# Designing a minibinder against a flagellar FlbD family protein

The starting design is an 88-residue minibinder that meets its target, a flagellar FlbD family protein from the PVC group, with two helices and the loop between them. All structures and binding effects described here are computed, and none has been measured.

Target sequence: MIICSDLHGRPLYINPDLLERIEVTPDTQLIFVNGKRMYVTESPETIVERVIEYRRRTGPYGTVPVWRNESLPSDENPNKE

Starting design: SRFAYLKRIIRALIPMLEGLARGEAEQPEEDLKEYAVERLRRAIREDPDARRRARRMRRYLRRAERAVKNGGLEDVIRFFKDVLRDLN

Co-folded model of the target and the binder:
């Protein structure tokens, strides 16, 4: 989720994975993949920055260490054949 | 051209309100109508030609407020279209 502000300054929590595009007509509107629209006070540039930061925090390097996944040698050397 | 900035804002507000009439907005209708009037008020303050015509602009704003209060969404859309035509 990213935080945006509605037209009264109240917080909106937006799932960036559902955003299709951003338009400015006359101010920022978020257009979702289902065709619905929300008008927010942040600039498009600010929204993009927040989406990038969201992706960094939720990317493949989150809380799960890569070396602990199925690539470890335990799969290569079972005790039983 | 005269009222260039004001006309640009009004041209953008009309499709927004028409989209609301089609059910495209995820926000309350009253919030978007109120925003449209406030955005008009701000555009009037920012347009140099509009600042020089304060009495005319005040009449537009009164009409906008009446359309929101007494009319439906279609009345608000018609108001903005009428104003855009009047500014040409």
């Amino acid at each position: 989720m990213i935080i945006c502000s509605d037209l009264h300054g109240r917080p909106l929590y937006i799932n960036p994975d559902l955003l299709e595009r951003i338009e400015v007509t006359p101010d920022t509107q978020l257009i979702f993949v289902n065709g619905k629209r929300m008008y927010v006070t942040e600039s498009p540039e600010t929204i993009v920055e927040r989406v990038i930061e969201y992706r960094r925090r939720t990317g493949p390097y989150g809380t799960v260490p890569v070396w602990r996944n199925e690539s470890l040698p335990s799969d290569e050397n079972p005790n039983k054949e | 051209s005269r009222f260039a900035y004001l006309k640009r804002i009004i041209r953008a507000l009309i499709p927004m309100l028409e989209g609301l009439a089609r059910g495209e907005a995820e926000q309350p209708e009253e919030d978007l109508k109120e925003y449209a009037v406030e955005r008009l008020r701000r555009a009037i303050r920012e347009d140099p030609d509009a600042r020089r015509r304060a009495r005319r602009m005040r009449r537009y704003l009164r009409r906008a407020e009446r359309a929101v209060k007494n009319g439906g969404l279609e009345d608000v859309i018609r108001f903005f279209k009428d104003v855009l035509r009047d500014l040409n």

The binder's loop runs along the target strand from K36 to Y39, making backbone hydrogen bonds. Helix 1 rests against target T25, P26 and Y39, while helix 2 reaches target L7, H8, R10, D27 and Y39. Each round edits the incumbent, the best design so far. Residues belong to the binder unless marked as the target's.

## Helix 1 and the loop beside target Y39

Q: Round 1 combines A12I and Q27S. A12 touches target T25 and P26. Q27 lies against target M38 and Y39 and hydrogen-bonds to the latter's backbone. What happens?

A: The pair underperforms in silico and is dropped. The binder can no longer be placed reliably, and either edit could be responsible.

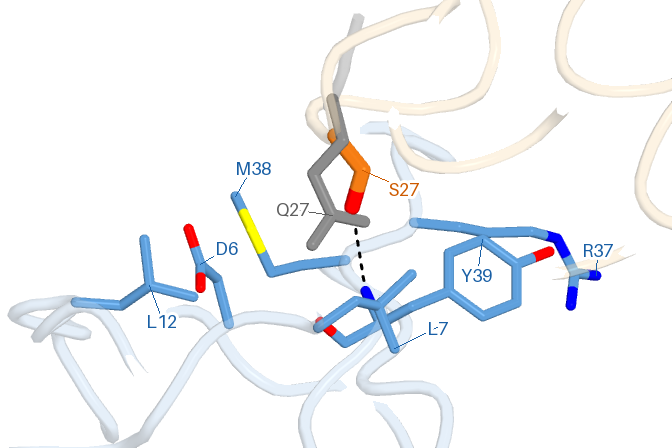
Q27S near target M38 and Y39, with the old side chain gray, the new one orange and target residues blue. Each close-up shows one of several predicted models, with close polar atoms joined by dashes; the text counts only contacts that most of the models share.

Q: Round 2 makes Q27L alone. How does leucine compare with the amide that bonds to target Y39?

A: Computed binding drops sharply, so Q27 stays. No dependable binding arrangement emerges, perhaps because leucine's side chain cannot hydrogen-bond.

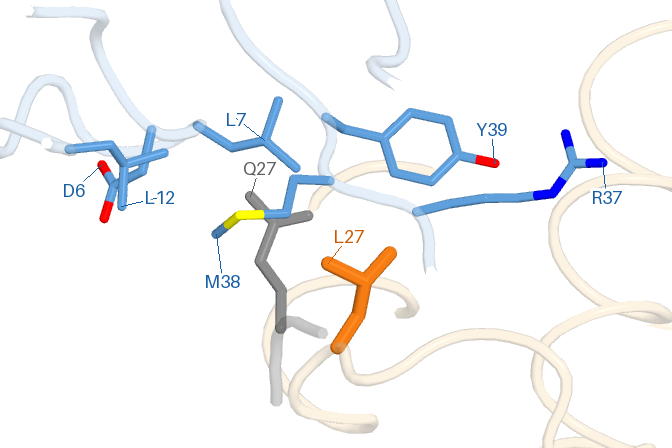
Q27L near target M38 and Y39, with the variant laid onto the earlier design's pose.

Q: Round 3 shortens that amide with Q27N and adds R53D, at a loop position with no lasting target contact. What follows?

A: This design comes out far ahead in the prediction and becomes the incumbent, with both edits. N27 keeps glutamine's contacts and D53 stays off the interface. E26 now touches target R37 and L32 touches target L7, while E24 loses its salt bridge to target R37. The shorter amide may seat the loop better, but its effect cannot be separated from that of R53D.

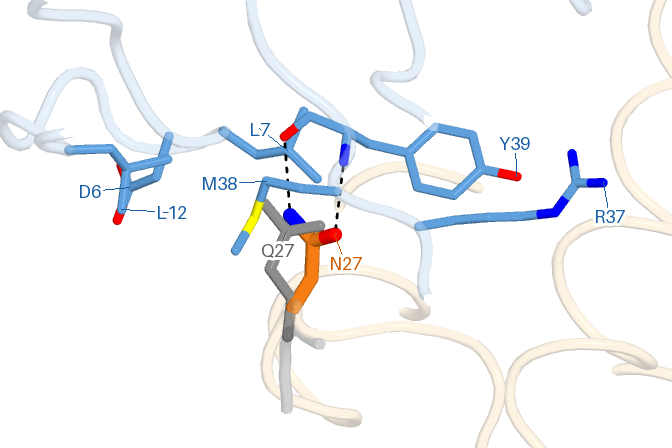
Q27N beside target R37, M38 and Y39.

Q: Round 4 tries N27F where asparagine meets target M38 and Y39. How does a ring fare?

A: It is predicted to destabilize the complex severely and is discarded. The binder's placement becomes uncertain, plausibly because the ring adds bulk and forfeits the hydrogen bond.

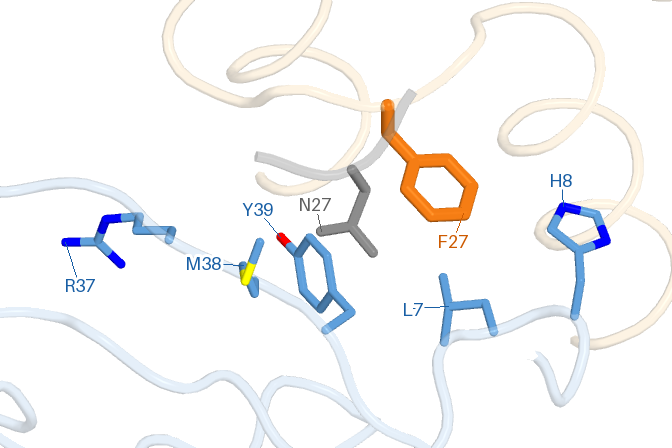
N27F near target M38 and Y39.

Q: In round 5, L13F enlarges a helix 1 residue that touches target P26. What is the effect?

A: The variant falls far behind in the prediction, and leucine stays. F13 still touches target P26, so the contacts do not explain the loss.

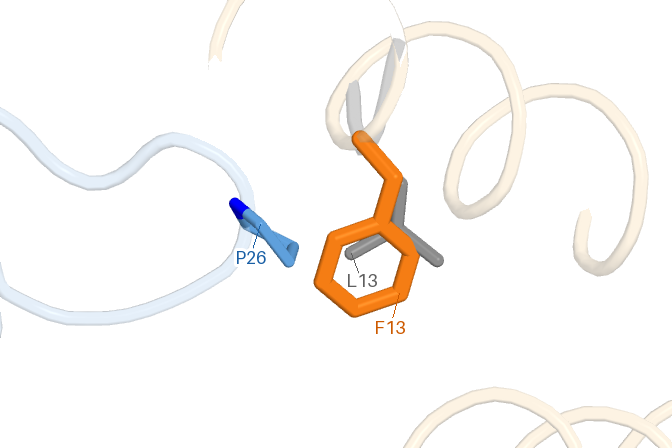
L13F beside target P26.

## Helix 2 and the loop along the target strand

Q: R42 forms a salt bridge with target D27. What does R42M do in round 6?

A: Computed binding goes down steeply, and R42 is kept. Methionine makes no lasting target contact, although R39 now touches target P26. The loss probably reflects the missing charge pair.

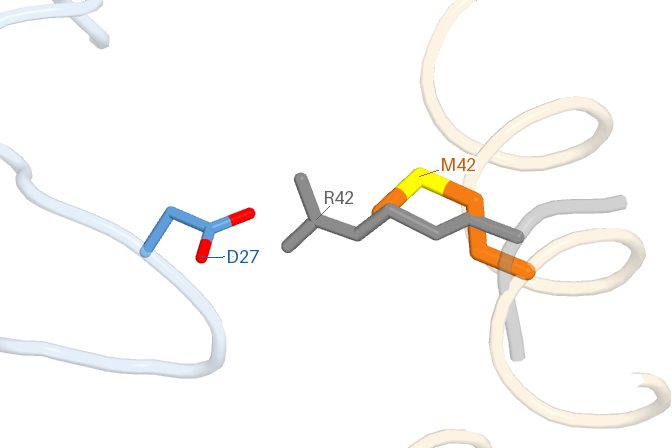
R42M near target D27.

Q: Round 7 pairs L13F, at the contact with target P26, with E24M. E24 shares a backbone hydrogen bond with target R37. How does the pair perform?

A: It underperforms badly in silico and is set aside. F13 still meets target P26, while M24 keeps the backbone bond and touches target G35. L13F alone already causes a large predicted loss, so this says little about methionine.

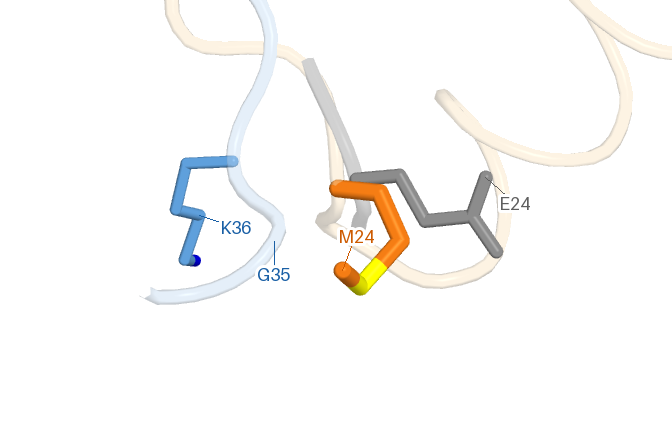
E24M near target G35 and K36.

Q: Round 8 makes E26Y. The glutamate lies against target K36, R37 and M38 and pairs its backbone with target R37. What does tyrosine change?

A: The edit is predicted to stabilize the complex and joins the incumbent. Y26 keeps the backbone bond, lies against target F32, K36 and M38, and hydrogen-bonds to target N34. Tyrosine likely suits this patch by covering nonpolar surface while offering a hydroxyl at its polar rim.

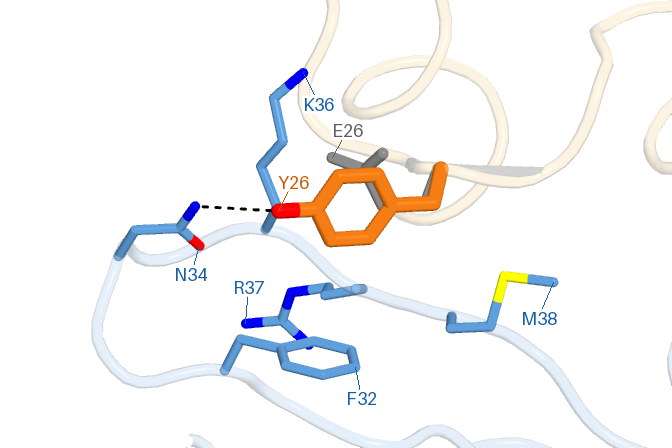
E26Y among target F32, N34, K36 and M38.

Q: Round 9 combines E34V and R42W. In the incumbent, E34 hydrogen-bonds to target H8 and R42 pairs with target D27. What results?

A: Computed binding falls a long way, and neither edit is kept. Neither new side chain holds a target contact, though R39 presses against target D27. Losing the salt bridge may be explanation enough, as in round 6, leaving the cost of E34V unknown.

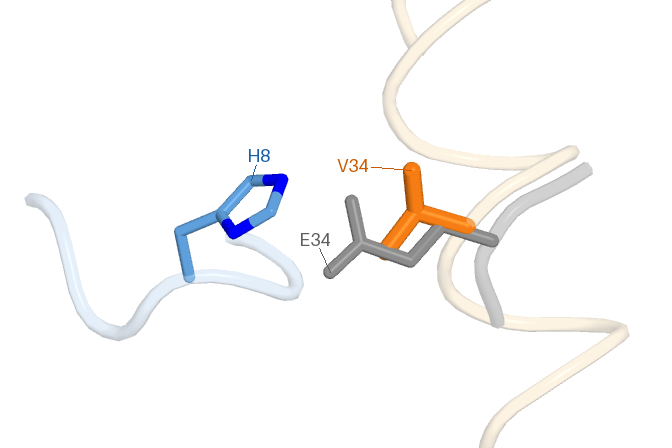
E34V near target H8.

Q: Round 10 makes E29P and D31E. E29 has no persistent target contact. D31 hydrogen-bonds to target H8, forms a salt bridge with target R10 and sits near the like-charged target D6. How do the edits compare?

A: They come out about level in the prediction, so the incumbent stands. P29 stays off the interface, and L32 loses touch with target L7. E31 gives up aspartate's bonds but touches target D6, L7 and H8 and bonds to the backbone of target L7. That may be an even trade, with the like charges still close.

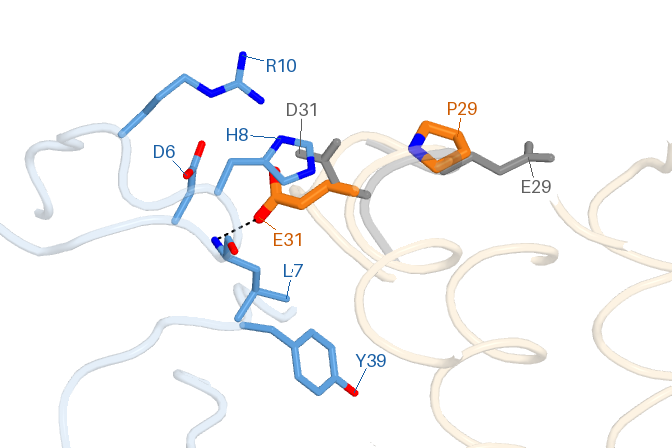
D31E and E29P, shown with target D6, L7, H8 and R10.

Q: Round 11 couples A25I with Y26A. A25 only grazes target R37 and Y39, while Y26 spans target F32, N34, K36 and M38. What is the net effect?

A: Computed binding is essentially unchanged, and the edits are not adopted. I25 settles against target R37 and Y39. A26 retains only the backbone bond and contact with target M38. A gain at 25 may offset a loss at 26, though neither edit is tested alone.

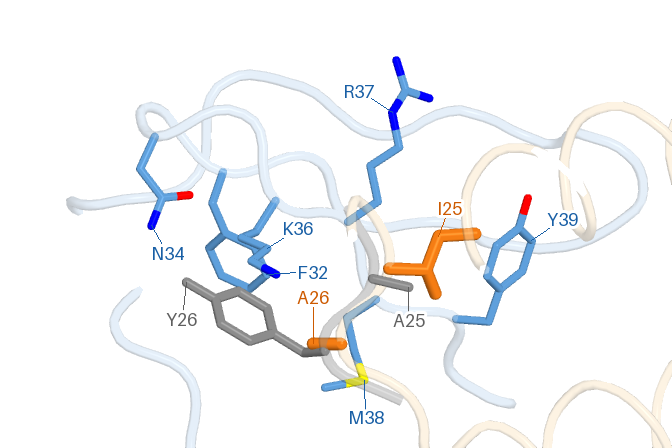
A25I and Y26A, shown with target F32, N34, K36, R37, M38 and Y39.

## Loop position 27

Q: Round 12 tries N27Y. Can a ring bearing a hydroxyl stand in for the amide at target M38 and Y39?

A: It underperforms heavily in silico, and N27 remains. The prediction finds no trustworthy placement. A hydroxyl at the far end of a ring is probably ill placed to reproduce the bond to the target backbone.

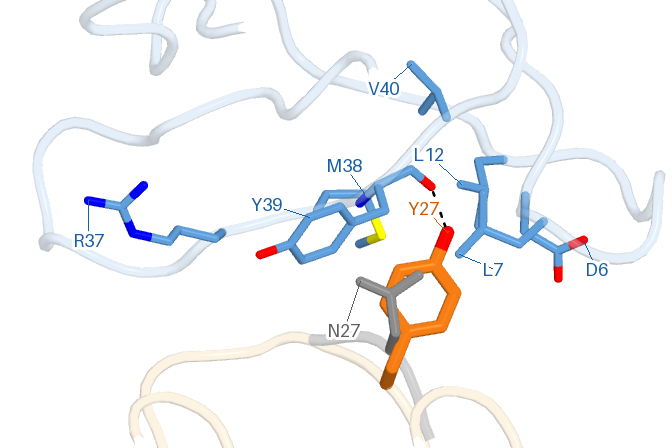
N27Y near target M38, Y39 and V40.

Q: Round 13 trims the same asparagine with N27A. How does a small side chain do beside target M38 and Y39?

A: Alanine comes out far behind in the prediction and is rejected. It touches target Y39 but loses the hydrogen bond and target M38. A25 gains contact with target Y39, and L32 leaves target L7. Since alanine adds no bulk, the amide itself appears to matter.

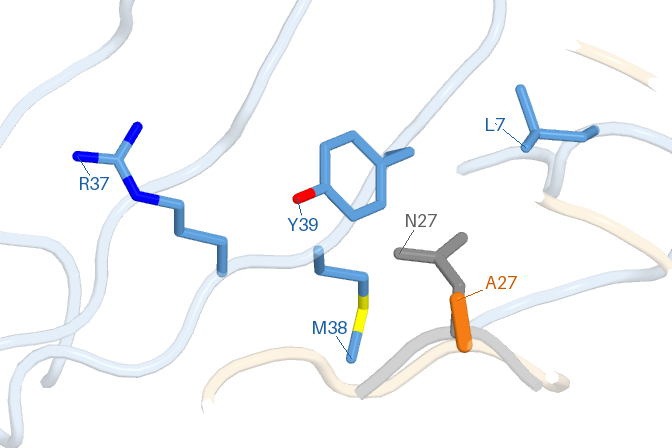
N27A beside target M38 and Y39.

Q: Round 14 introduces N27W, replacing the amide that bonds to target Y39 with an indole. What happens?

A: Tryptophan is predicted to destabilize the complex greatly and is not kept. The binding arrangement is again unresolved. An indole can donate a hydrogen bond, but its size and geometry probably do not suit this site.

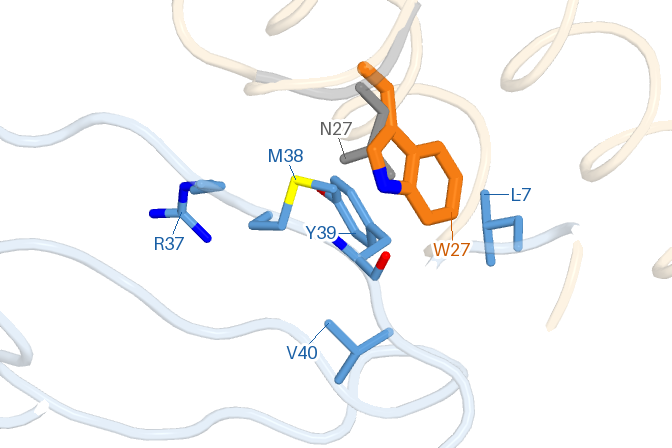
N27W near target M38, Y39 and V40, with the variant laid onto the earlier design's pose.

## The surfaces around target Y39 and H8

Q: Round 15 makes A25Y, where alanine just brushes target R37 and Y39. What does the larger residue do?

A: It outperforms the incumbent in silico and is carried forward. Y25 lies against target Q29, R37 and Y39 and hydrogen-bonds to target Q29. Y35 gains contact with target Y39, while L32 loses target L7 and E34 loses its bond to target H8. The ring seems to cover surface that alanine leaves open.

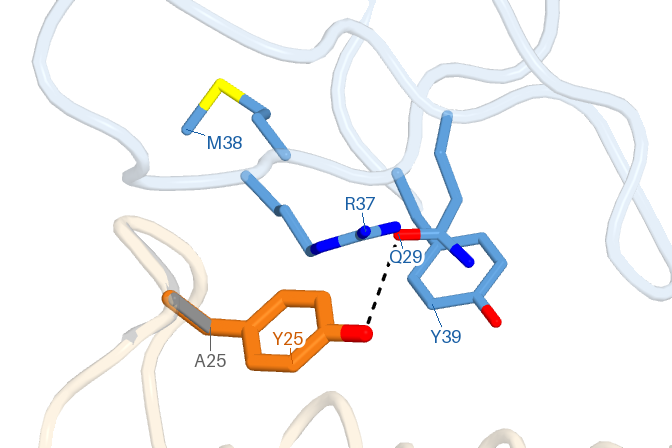
A25Y beside target Q29, R37 and Y39.

Q: Round 16 combines G23Q and Y25H. G23 makes a backbone hydrogen bond to target K36, and Y25 engages target Q29, R37 and Y39. How does this fare?

A: Computed binding goes down sharply, so both edits are dropped. Both hydrogen bonds survive, and H25 still touches target R37 and Y39, losing only the packing against target Q29. The smaller ring or a loop shape that needs glycine could account for it, but the contacts do not settle which.

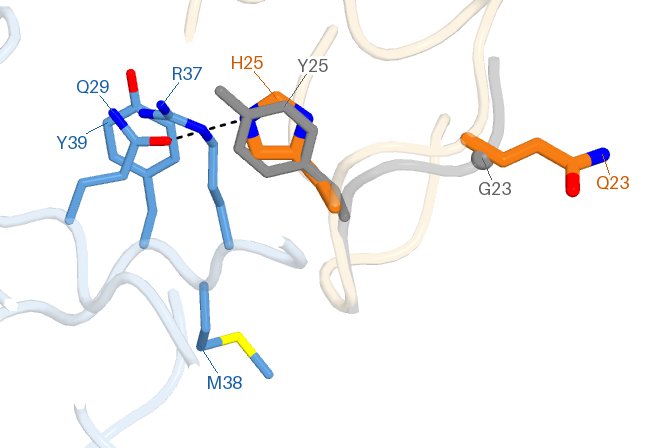
Y25H, from the round that includes G23Q, near target Q29, R37 and Y39.

Q: Round 17 tests D31E alone, replacing the aspartate that bonds to target H8 and R10. What changes?

A: The prediction is roughly a tie, and D31 stays. E31 again touches target D6, L7 and H8 and bonds to the backbone of target L7, while E34 regains its bond to target H8. The two acids appear to offer comparable sets of contacts.

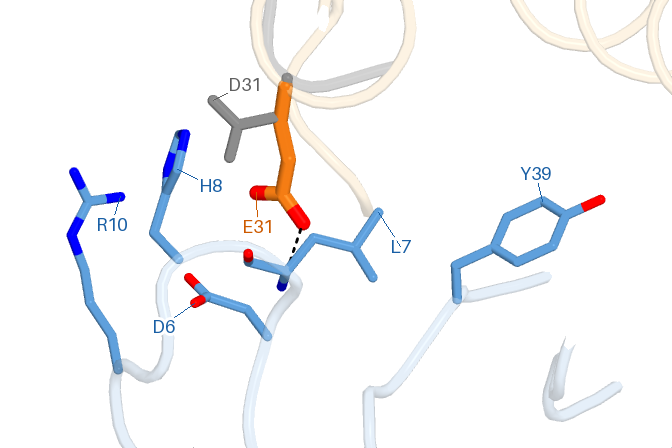
D31E among target D6, L7, H8 and R10.

Q: Round 18 makes L32A, shortening a helix 2 side chain that rests against target Y39. What is the result?

A: The variant comes out behind in the prediction, and L32 is retained. Alanine loses target Y39 and only skims target L7, which N27 now also touches. Leucine probably supplies useful nonpolar cover for the target's ring.

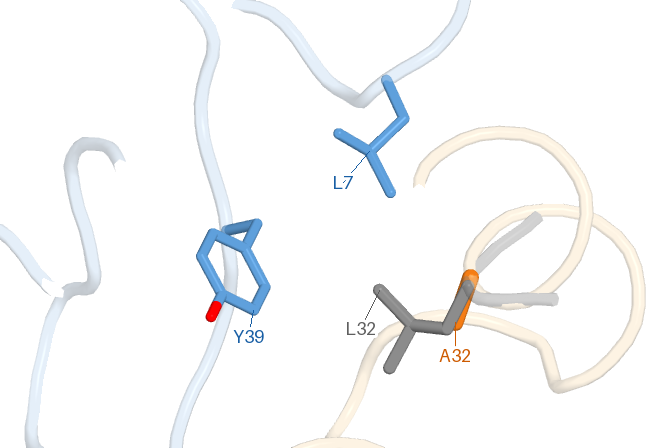
L32A near target L7 and Y39.

## What this target wants

The best design comes from round 15 and carries A25Y, E26Y, Q27N and R53D. It far outperforms the start in silico, and its interface is predicted with confidence.

Final design: SRFAYLKRIIRALIPMLEGLARGEYYNPEEDLKEYAVERLRRAIREDPDARRDARRMRRYLRRAERAVKNGGLEDVIRFFKDVLRDLN

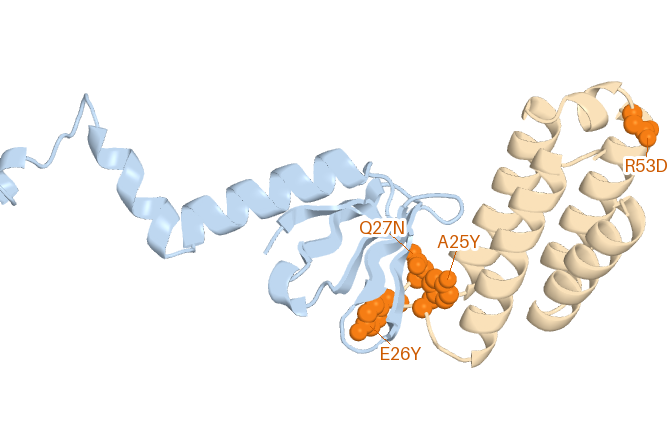
The whole final complex, with the target pale blue, the binder pale orange and the side chains that differ from the start as orange spheres.

The predictions favor a loop that pairs its backbone with target R37 through positions 24 and 26. They favor tyrosines at 25 and 26, combining broad contact with hydrogen bonds to target Q29 and N34. At 27 they favor an amide that bonds to the backbone of target Y39, with asparagine in the best design. Alanine, leucine and aromatic residues there all bring large predicted losses.

On the helices, the predictions favor arginine at 42 opposite target D27, leucine at 32 against target Y39, and leucine over phenylalanine at 13. Position 31 accepts either acid. Avoid uncharged replacements for R42, trimming L32 to alanine, and combining G23Q with Y25H.